The target is a glycoside hydrolase family 73 protein from Thiolapillus sp., or possibly one domain of it. The site is a mostly helical surface, formed where a helix near the start of the chain meets the C-terminal helix, with loops along its edge.

The target sequence is: MQEPNYVEKKPEPKLSKPGNPEAFTSFMFIAFGSWLTREGFDPKIVIAQSALETGWGRHTPGHNLFGIKSYHEDHMGTKKLVTTEVVNDREVHALAEFSSPNSFDASVRAYIHLIKHTRRYRHIMELLKGLPATAENAEKYITAVHDAGYSTDPKYVIKAMGCYNRVSSIIDSMVN

The starting design, a 63-residue minibinder, is: MDLAKLTEEEQRAYIEARSGSEDDFMKLFQDFFENDKGDVKSPGYFNVLKVFVQVGLKIQARQ

In silico complex, binder last:
Amino acid sequence: MQEPNYVEKKPEPKLSKPGNPEAFTSFMFIAFGSWLTREGFDPKIVIAQSALETGWGRHTPGHNLFGIKSYHEDHMGTKKLVTTEVVNDREVHALAEFSSPNSFDASVRAYIHLIKHTRRYRHIMELLKGLPATAENAEKYITAVHDAGYSTDPKYVIKAMGCYNRVSSIIDSMVN
Amino acid sequence: MDLAKLTEEEQRAYIEARSGSEDDFMKLFQDFFENDKGDVKSPGYFNVLKVFVQVGLKIQARQ
């Protein structure tokens, strides 16, 4: 899969009913569920992480569903850091560049790339390969990505698992 | 016109008839999702979302 192109701005599609878990979960599952499954992810986990980050779609600045930071090398070899506070704090413009995917597709593509192809995370997919999509294994995944530095929030695993349980309940009620 | 007021059988027939390809399905879903003014707490609205999920899975399985 080619790496997403974040430099081109595209029209933002409107999310209906922001903050509603059923609407957010069904949107994410319909739009991205099969893609995520083909890439080896449990879609319930990925949707839960996005639900936590965006407040169930309440806040999606720049189509960023996951709050993913990026590094940019400038033309003089200097690295710049983008933090999660950049979107919420605006005070870090001089210290970081924004990562603003132009579409929700680009945001999901960035998540896939981050987990599968960066050194910090790529061992996690191999660790959980072939395991059933249970809540226990979801917690193992979420713990592993948190330990690798996905979030500075010490309660990340608890919060993400809360969203996972809600997402799982919603999806299960829809597919049977 | 208001899918949430139809029976589940009618909802499925409406959606399947307009979902001959994955692209047609996605356009139909996006139009509903962006433009529906129904009560998100109503059983009919949730049922439409459920039918979209199920039809989407069916289309996916054909590939």
């Amino acid at each position: 899969m080619q790496e997403p192109n974040y430099v081109e701005k595209k029209p933002e599609p409107k999310l209906s009913k922001p903050g509603n878990p059923e609407a957010f979960t069904s949107f994410m599952f319909i739009a991205f569920g099969s893609w995520l499954t083909r890439e080896g992810f449990d879609p319930k986990i990925v949707i839960a992480q996005s639900a936590l980050e965006t407040g169930w779609g309440r806040h999606t600045p720049g189509h960023n569903l996951f709050g993913i930071k990026s590094y940019h090398e400038d033309h003089m070899g200097t690295k710049k850091l983008v933090t999660t506070e950049v979107v919420n704090d605006r005070e870090v413009h001089a210290l970081a560049e924004f990562s603003s995917p132009n579409s929700f597709d680009a945001s999901v593509r960035a998540y896939i790339h981050l987990i599968k192809h960066t050194r910090r995370y790529r061992h996690i997919m191999e660790l959980l390969k072939g395991l059933p999509a249970t809540a226990e294994n979801a917690e193992k995944y979420i713990t592993a990505v948190h330990d690798a530095g996905y979030s500075t929030d010490p309660k990340y695993v608890i919060k993400a698992m809360g969203c996972y349980n809600r997402v799982s309940s919603i999806i299960d009620s829809m597919v049977n | 016109m208001d899918l949430a007021k139809l029976t589940e059988e009618e909802q499925r027939a409406y959606i399947e008839a307009r979902s001959g390809s994955e692209d047609d399905f996605m356009k139909l879903f996006q139009d509903f999702f962006e433009n529906d003014k129904g009560d998100v707490k109503s059983p009919g609205y949730f049922n439409v979302l459920k039918v979209f999920v199920q039809v989407g899975l069916k289309i996916q399985a054909r590939q």

All structures and outcomes here come from computer predictions, not laboratory measurements. Each step alters the binder and is compared with the current lead, initially the starting design.

## Step 1: positions 34 and 52

In the binder, Glu34 on helix 2 grazes target Pro13 and Lys14, while Phe52 on helix 3 grazes target Ile30. Is Glu34Gln/Phe52Tyr predicted to be better, worse or tied?

Far worse. No reliable bound arrangement emerges. Removing a charge near a lysine or adding a hydroxyl near an isoleucine could be costly, but such faint contacts do not explain so large a drop.

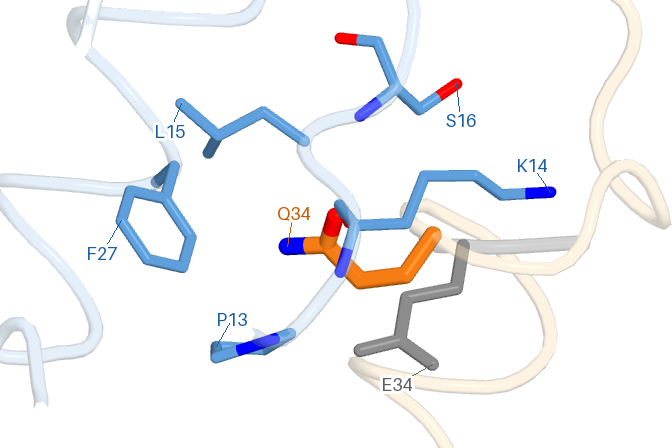
Glu34Gln is overlaid on the earlier pose near target Pro13 and Lys14, with the old side chain gray, the new one orange and target residues blue. Here and below, any dashes link polar atoms that lie close in one sampled model; a bond that most other predictions lack is treated as absent in the text.

## Step 2: positions 40 and 45

The binder's loop residue Val40 rests against target Lys17 and Asn20, and its Tyr45, on helix 3, also meets Lys17. Does predicted binding survive Val40Trp/Tyr45Phe intact?

No, it weakens sharply, and the binder cannot be placed with confidence. Tryptophan may be too bulky for this polar edge, or the tyrosine hydroxyl may matter; the pair leaves both possibilities open.

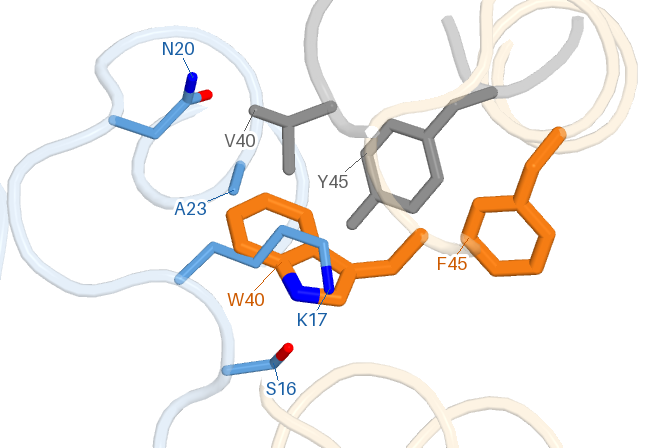
Val40Trp/Tyr45Phe is overlaid on the earlier pose near target Lys17 and Asn20.

## Step 3: positions 45 and 49

One turn beyond Tyr45 and its contact with target Lys17, binder Leu49 lies against target Ser26 and Met174. Does Tyr45Arg/Leu49Met enhance modelled binding?

No, it greatly reduces it, leaving no trustworthy pose. Arginine could repel Lys17, and flexible methionine could fit less snugly than leucine, though neither is tested alone.

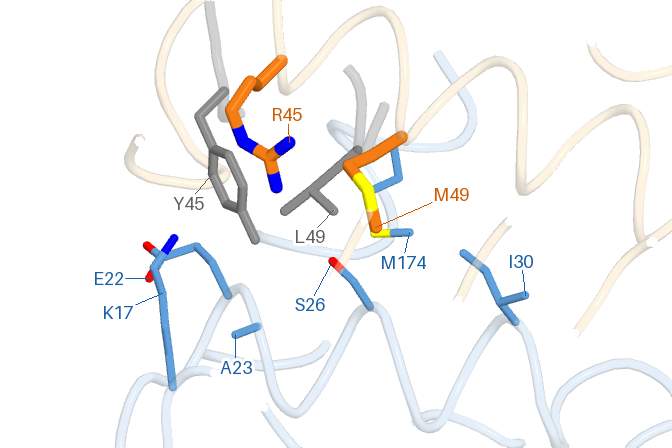
Tyr45Arg/Leu49Met is shown with target Lys17, Ser26 and Met174.

## Step 4: positions 34 and 57

Binder Glu34 skims target Pro13 and Lys14, while Leu57 on helix 3 nestles against target Phe29 and Val175. Is it true or false that Glu34Tyr/Leu57Phe would boost predicted affinity?

False; it falls steeply, and the complex becomes uncertain. Both changes introduce rigid rings, so crowding is plausible, as is the loss of the acidic side chain.

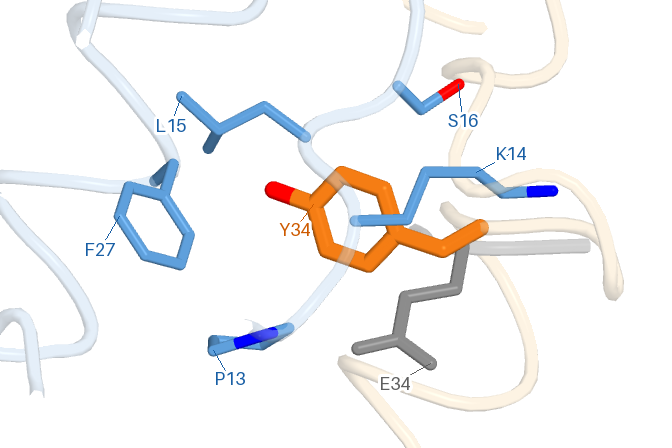
Glu34Tyr is overlaid on the earlier pose near target Pro13 and Lys14.

## Step 5: position 33

Binder Phe33, on helix 2, contacts target Leu15, Ser16, Ala23 and Phe27 and makes a backbone hydrogen bond with Ser16. Does Phe33Leu come out better, worse or tied in the prediction?

Far better, and it becomes the current lead. Of those partners, Leu33 keeps only Phe27, but the surrounding interface adjusts. Binder Phe29 and Val53 gain target Ser26, and binder Leu49 moves from Ser26 to target Glu22. Binder Met26 and Tyr45 ease away from target Ile30 and Lys17, respectively.

The smaller, still hydrophobic side chain probably lets both binder helices seat more comfortably. A residue with many contacts can still be an awkward fit.

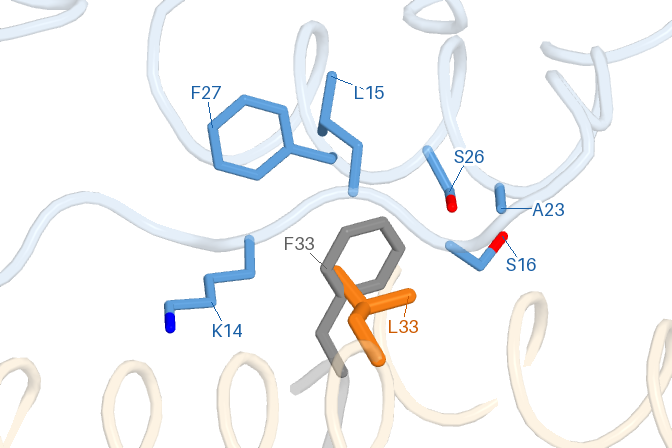
Phe33Leu is shown with target Leu15, Ser16, Ala23 and Phe27.

## Step 6: position 45

In the current lead, which carries Leu33, Tyr45 only brushes target Asn20 and Ala23. Does computed binding come through Tyr45His intact?

No, it weakens. His45 grazes target Lys17, which gains a salt bridge to binder Asp36 and a backbone hydrogen bond with binder Gly38. Binder Leu33 adds a backbone hydrogen bond with target Ser16, but binder Leu57 loses target Val175. The added polar contacts apparently do not compensate, perhaps because tyrosine helps position helix 3.

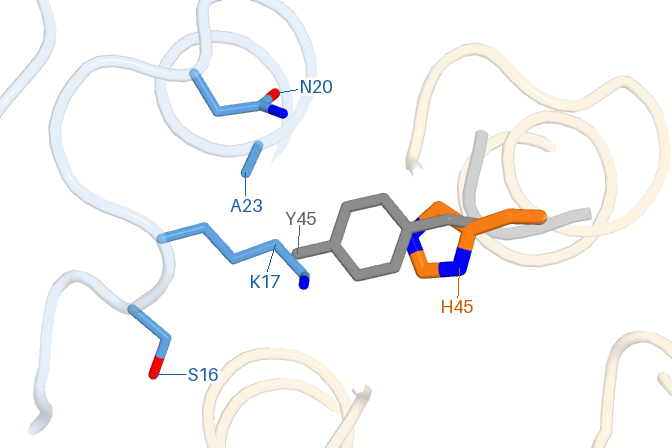
Tyr45His is shown with target Lys17, Asn20 and Ala23.

## Step 7: positions 26 and 54

Binder Met26, on helix 2, lightly touches target Ile30 and Ala31, and Gln54, on helix 3, hydrogen-bonds to the backbone of target Met174. Is Met26Ile/Gln54Tyr expected to enhance binding?

No, predicted binding drops heavily, with no dependable pose. Tyrosine is unlikely to reproduce the geometry of glutamine's bond, and isoleucine, which branches close to the backbone, may suit the helix less well. Either could be responsible.

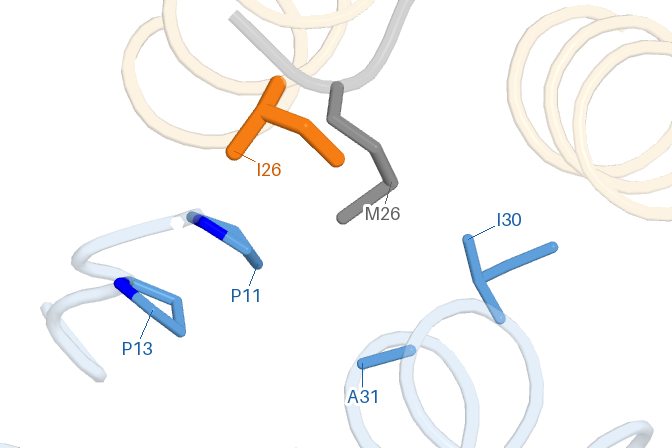
Met26Ile is shown with target Ile30 and Ala31.

## Step 8: position 60

Near the end of helix 3, binder Gln60 hydrogen-bonds to the backbone of target Ile30. True or false: would Gln60Glu raise modelled affinity?

False; it goes down. Glu60 bonds to target Ser34 instead, and binder Leu57 loses target Ile30, although binder Met26 regains that contact and Leu49 regains target Ser26. Glutamine can donate a hydrogen bond to a backbone carbonyl, whereas charged glutamate cannot. That likely explains why these similarly shaped residues are not interchangeable here.

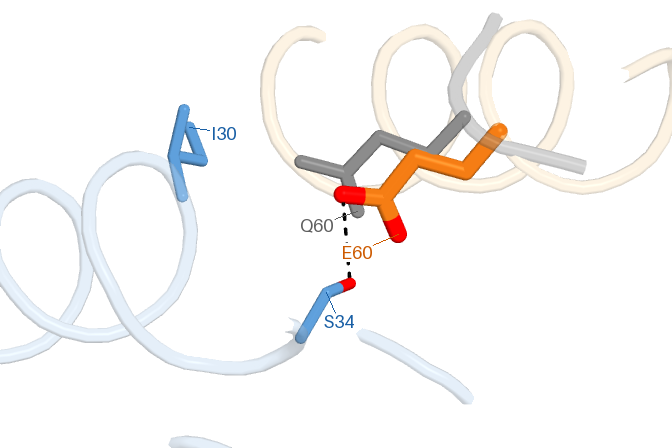
Gln60Glu is shown with target Ile30 and Ser34.

## Step 9: position 45

Binder Tyr45 still makes only glancing contact with target Asn20 and Ala23. Is Tyr45Met computed to be better, worse or tied?

Far worse. Met45 finds no stable partner and the binder shifts, with its Leu49 trading target Ala23 for Ser26, its Val53 losing Ser26 and its Leu57 losing target Val175. Together with the histidine result, this suggests that tyrosine supports the binder's shape or orientation more than its light contacts imply.

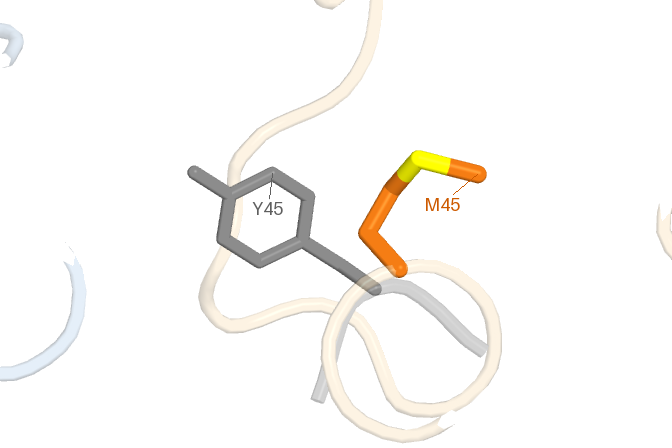
Tyr45Met is shown with the two binders superimposed and no target residue near enough to draw.

## Step 10: position 53

Binder Val53, in the middle of helix 3, is surrounded by target Ser26, Phe29, Ile30 and Met174. Does predicted binding withstand Val53Leu?

No, it weakens drastically, and no convincing complex forms. Leucine is also hydrophobic, but reaches one carbon farther. The likely lesson is that this hollow has room for valine and little more.

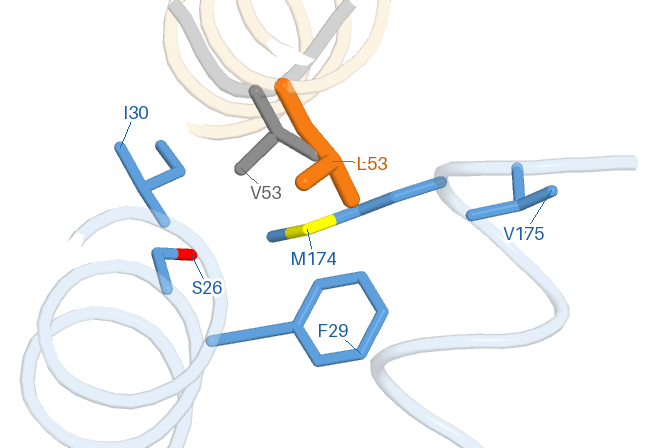
Val53Leu is shown with target Ser26, Phe29, Ile30 and Met174.

## Step 11: positions 29 and 46

On helix 2, binder Phe29 covers target Ser26, Phe27 and Ile30; on helix 3, binder Phe46 meets target Glu22 and Met174. Does Phe29Met/Phe46Met strengthen computed binding?

No, it reduces it greatly. Met29 loses target Phe27 and Met46 loses target Met174, even as binder Leu33 gains packing with target Leu15 and backbone bonds with Ser16. Flexible chains probably cover these hydrophobic partners less well than flat rings, though the two losses cannot be separated.

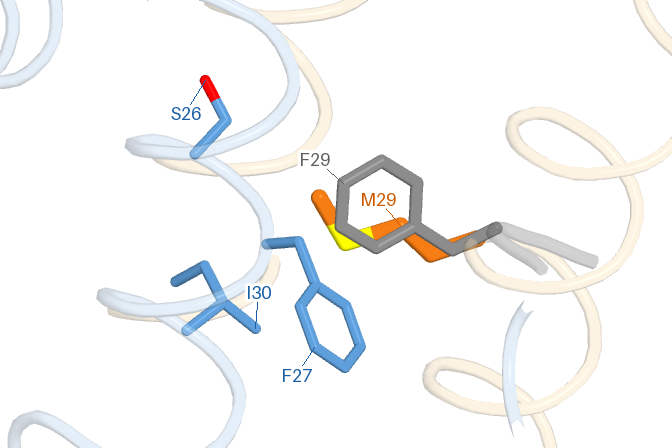
Phe29Met is shown with target Ser26, Phe27 and Ile30.

## Step 12: positions 29 and 56

Binder Phe29 spans target Ser26, Phe27 and Ile30, while Gly56 on helix 3 just reaches Ile30. Is it true that Phe29Ser/Gly56Phe would lift predicted affinity?

No; it plunges, and the binder adopts a different pose. Ser29 merely grazes target Ile30, while Phe56 lies against target Phe29, Gly33 and Ser34. The new ring evidently does not make up for the old one, and it may itself push the binder out of place.

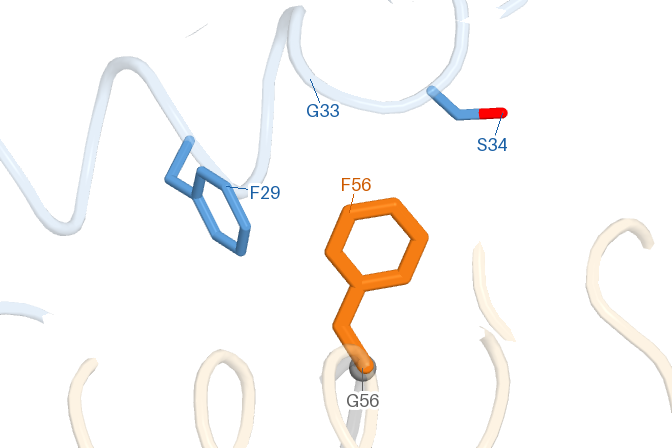
Gly56Phe is shown with the two binders superimposed, near target Phe29, Gly33 and Ser34.

## Step 13: position 30

Binder Gln30, on helix 2, leans on target Pro13. Is the modelled Gln30Trp variant better, worse or tied?

About tied, so the change is not kept. Trp30 contacts target Pro13, Leu15, Phe27 and Phe104, and binder Asp36 forms a salt bridge with target Lys17. There seems to be room for a large ring here, but the contacts do not explain why filling it brings no clear benefit.

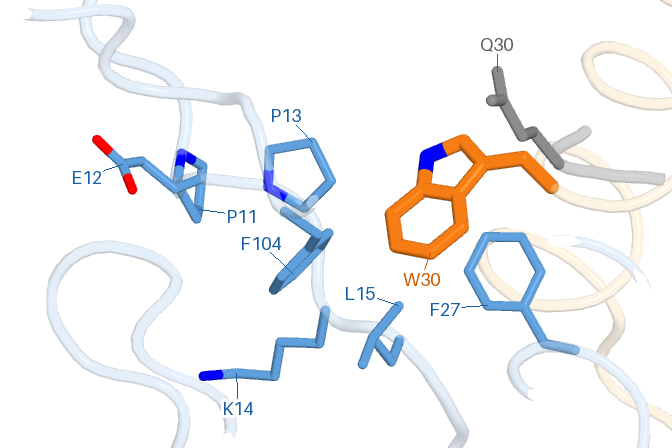
Gln30Trp is shown with target Pro13, Leu15, Phe27 and Phe104.

## Step 14: positions 46 and 57

Binder Phe46 sits against target Glu22 and Met174, and Leu57 against target Phe29, Ile30 and Val175. Is binding expected to survive Phe46Tyr/Leu57Tyr intact?

No, the prediction is much weaker. Tyr46 keeps both partners, but Tyr57 retains only target Phe29. This points tentatively to a poor fit for the larger, more polar residue at 57, although the hydroxyl at 46 could also carry a cost.

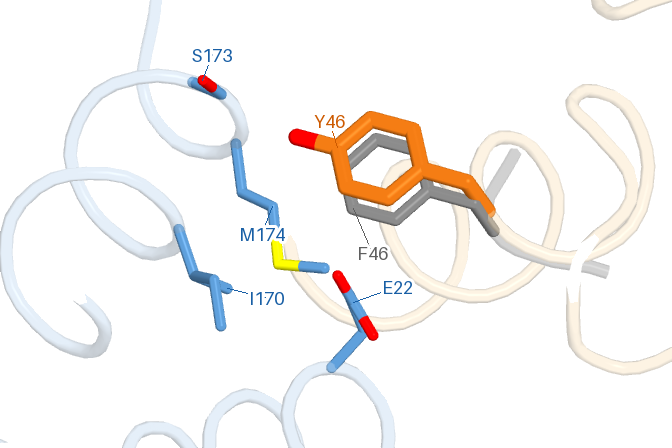
Phe46Tyr is shown with target Glu22, Ser173 and Met174.

## Step 15: positions 40 and 57

Binder Val40 now just skims target Lys17 and Asn20, while Leu57 holds target Phe29, Ile30 and Val175. Does Val40Leu/Leu57Phe enhance predicted binding?

No, it reduces it severely. Leu40 presses closer to both its partners, and polar links appear from binder Leu33, Asp36 and Gln60 to target Ser16, Lys17 and Ser34, respectively. Yet Phe57 misses target Val175, and binder Leu49 loses target Met174. A ring at 57 may pry helix 3 off the target's C-terminal end. That fits every aromatic tried there, though each came with another change.

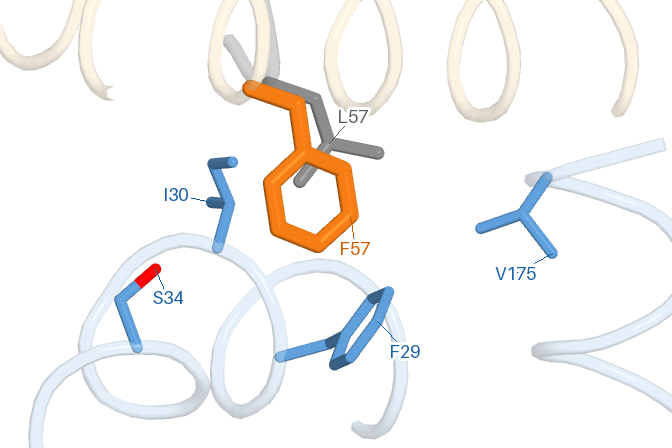
Leu57Phe is shown with target Phe29, Ile30 and Val175.

## Step 16: positions 36 and 40

In the binder's loop, Asp36 has no lasting target contact, and Val40 grazes target Lys17 and Asn20. True or false: would Asp36Tyr/Val40Thr boost computed affinity?

True, it goes up, and both changes join the current lead. Tyr36 likewise has no stable partner, and Thr40 only brushes target Asn20, so the contacts do not explain the gain. Valine-sized but polar threonine may suit this edge, or the pair may alter the loop's shape; neither change can be credited alone.

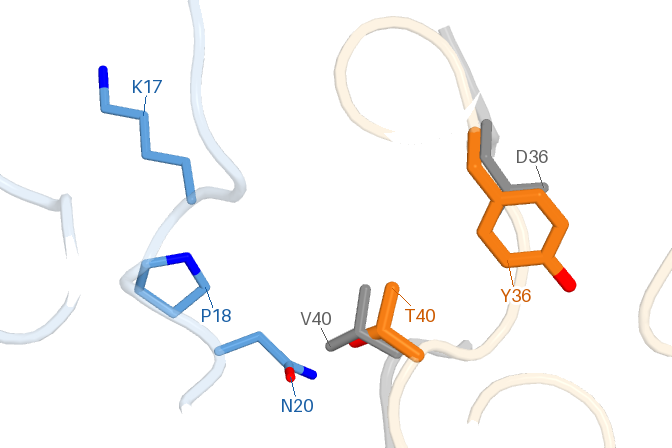
Asp36Tyr/Val40Thr is shown with target Lys17, Pro18 and Asn20.

## What this target wants

The best design overall carries Phe33Leu/Asp36Tyr/Val40Thr. It has a confidently modelled interface and is predicted to bind far better than the starting design.

Its sequence is: MDLAKLTEEEQRAYIEARSGSEDDFMKLFQDFLENYKGDTKSPGYFNVLKVFVQVGLKIQARQ

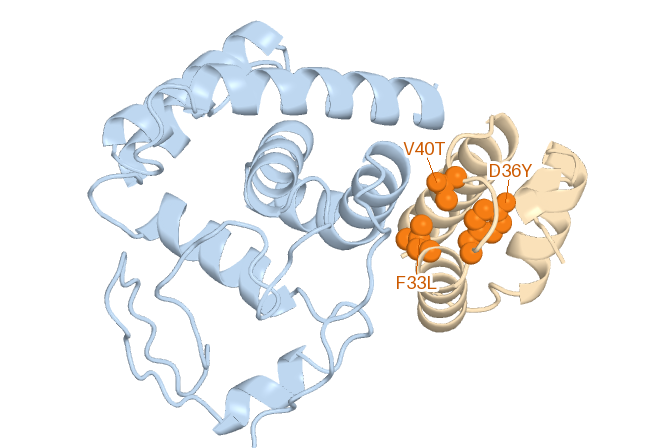
The whole final complex shows the target in pale blue, the binder in pale orange and the side chains that differ from the start as orange spheres.

The predictions favor closely fitted hydrophobic side chains over target Phe27, Phe29, Ile30 and Met174. On binder helix 2, that means leucine rather than phenylalanine at 33, the clearest single gain, and probably a ring at 29. On helix 3, it means compact valine at 53, with Phe46, Leu49 and Leu57 supported less directly by paired changes.

Beside this core, the predictions favor glutamines that bond to the target's backbone, at binder position 60 and, less certainly, 54. They also favor keeping binder Tyr45, despite its sparse contacts, and pairing Tyr36 with Thr40 in the loop.

They disfavor extra length at binder position 53 and glutamate at 60 and, on paired evidence only, rings at 57 and larger hydrophobic residues at 40. Added contacts with the target's loop around Leu15, Ser16 and Lys17 accompany no predicted improvement, so the fit of the two binder helices appears to deserve priority.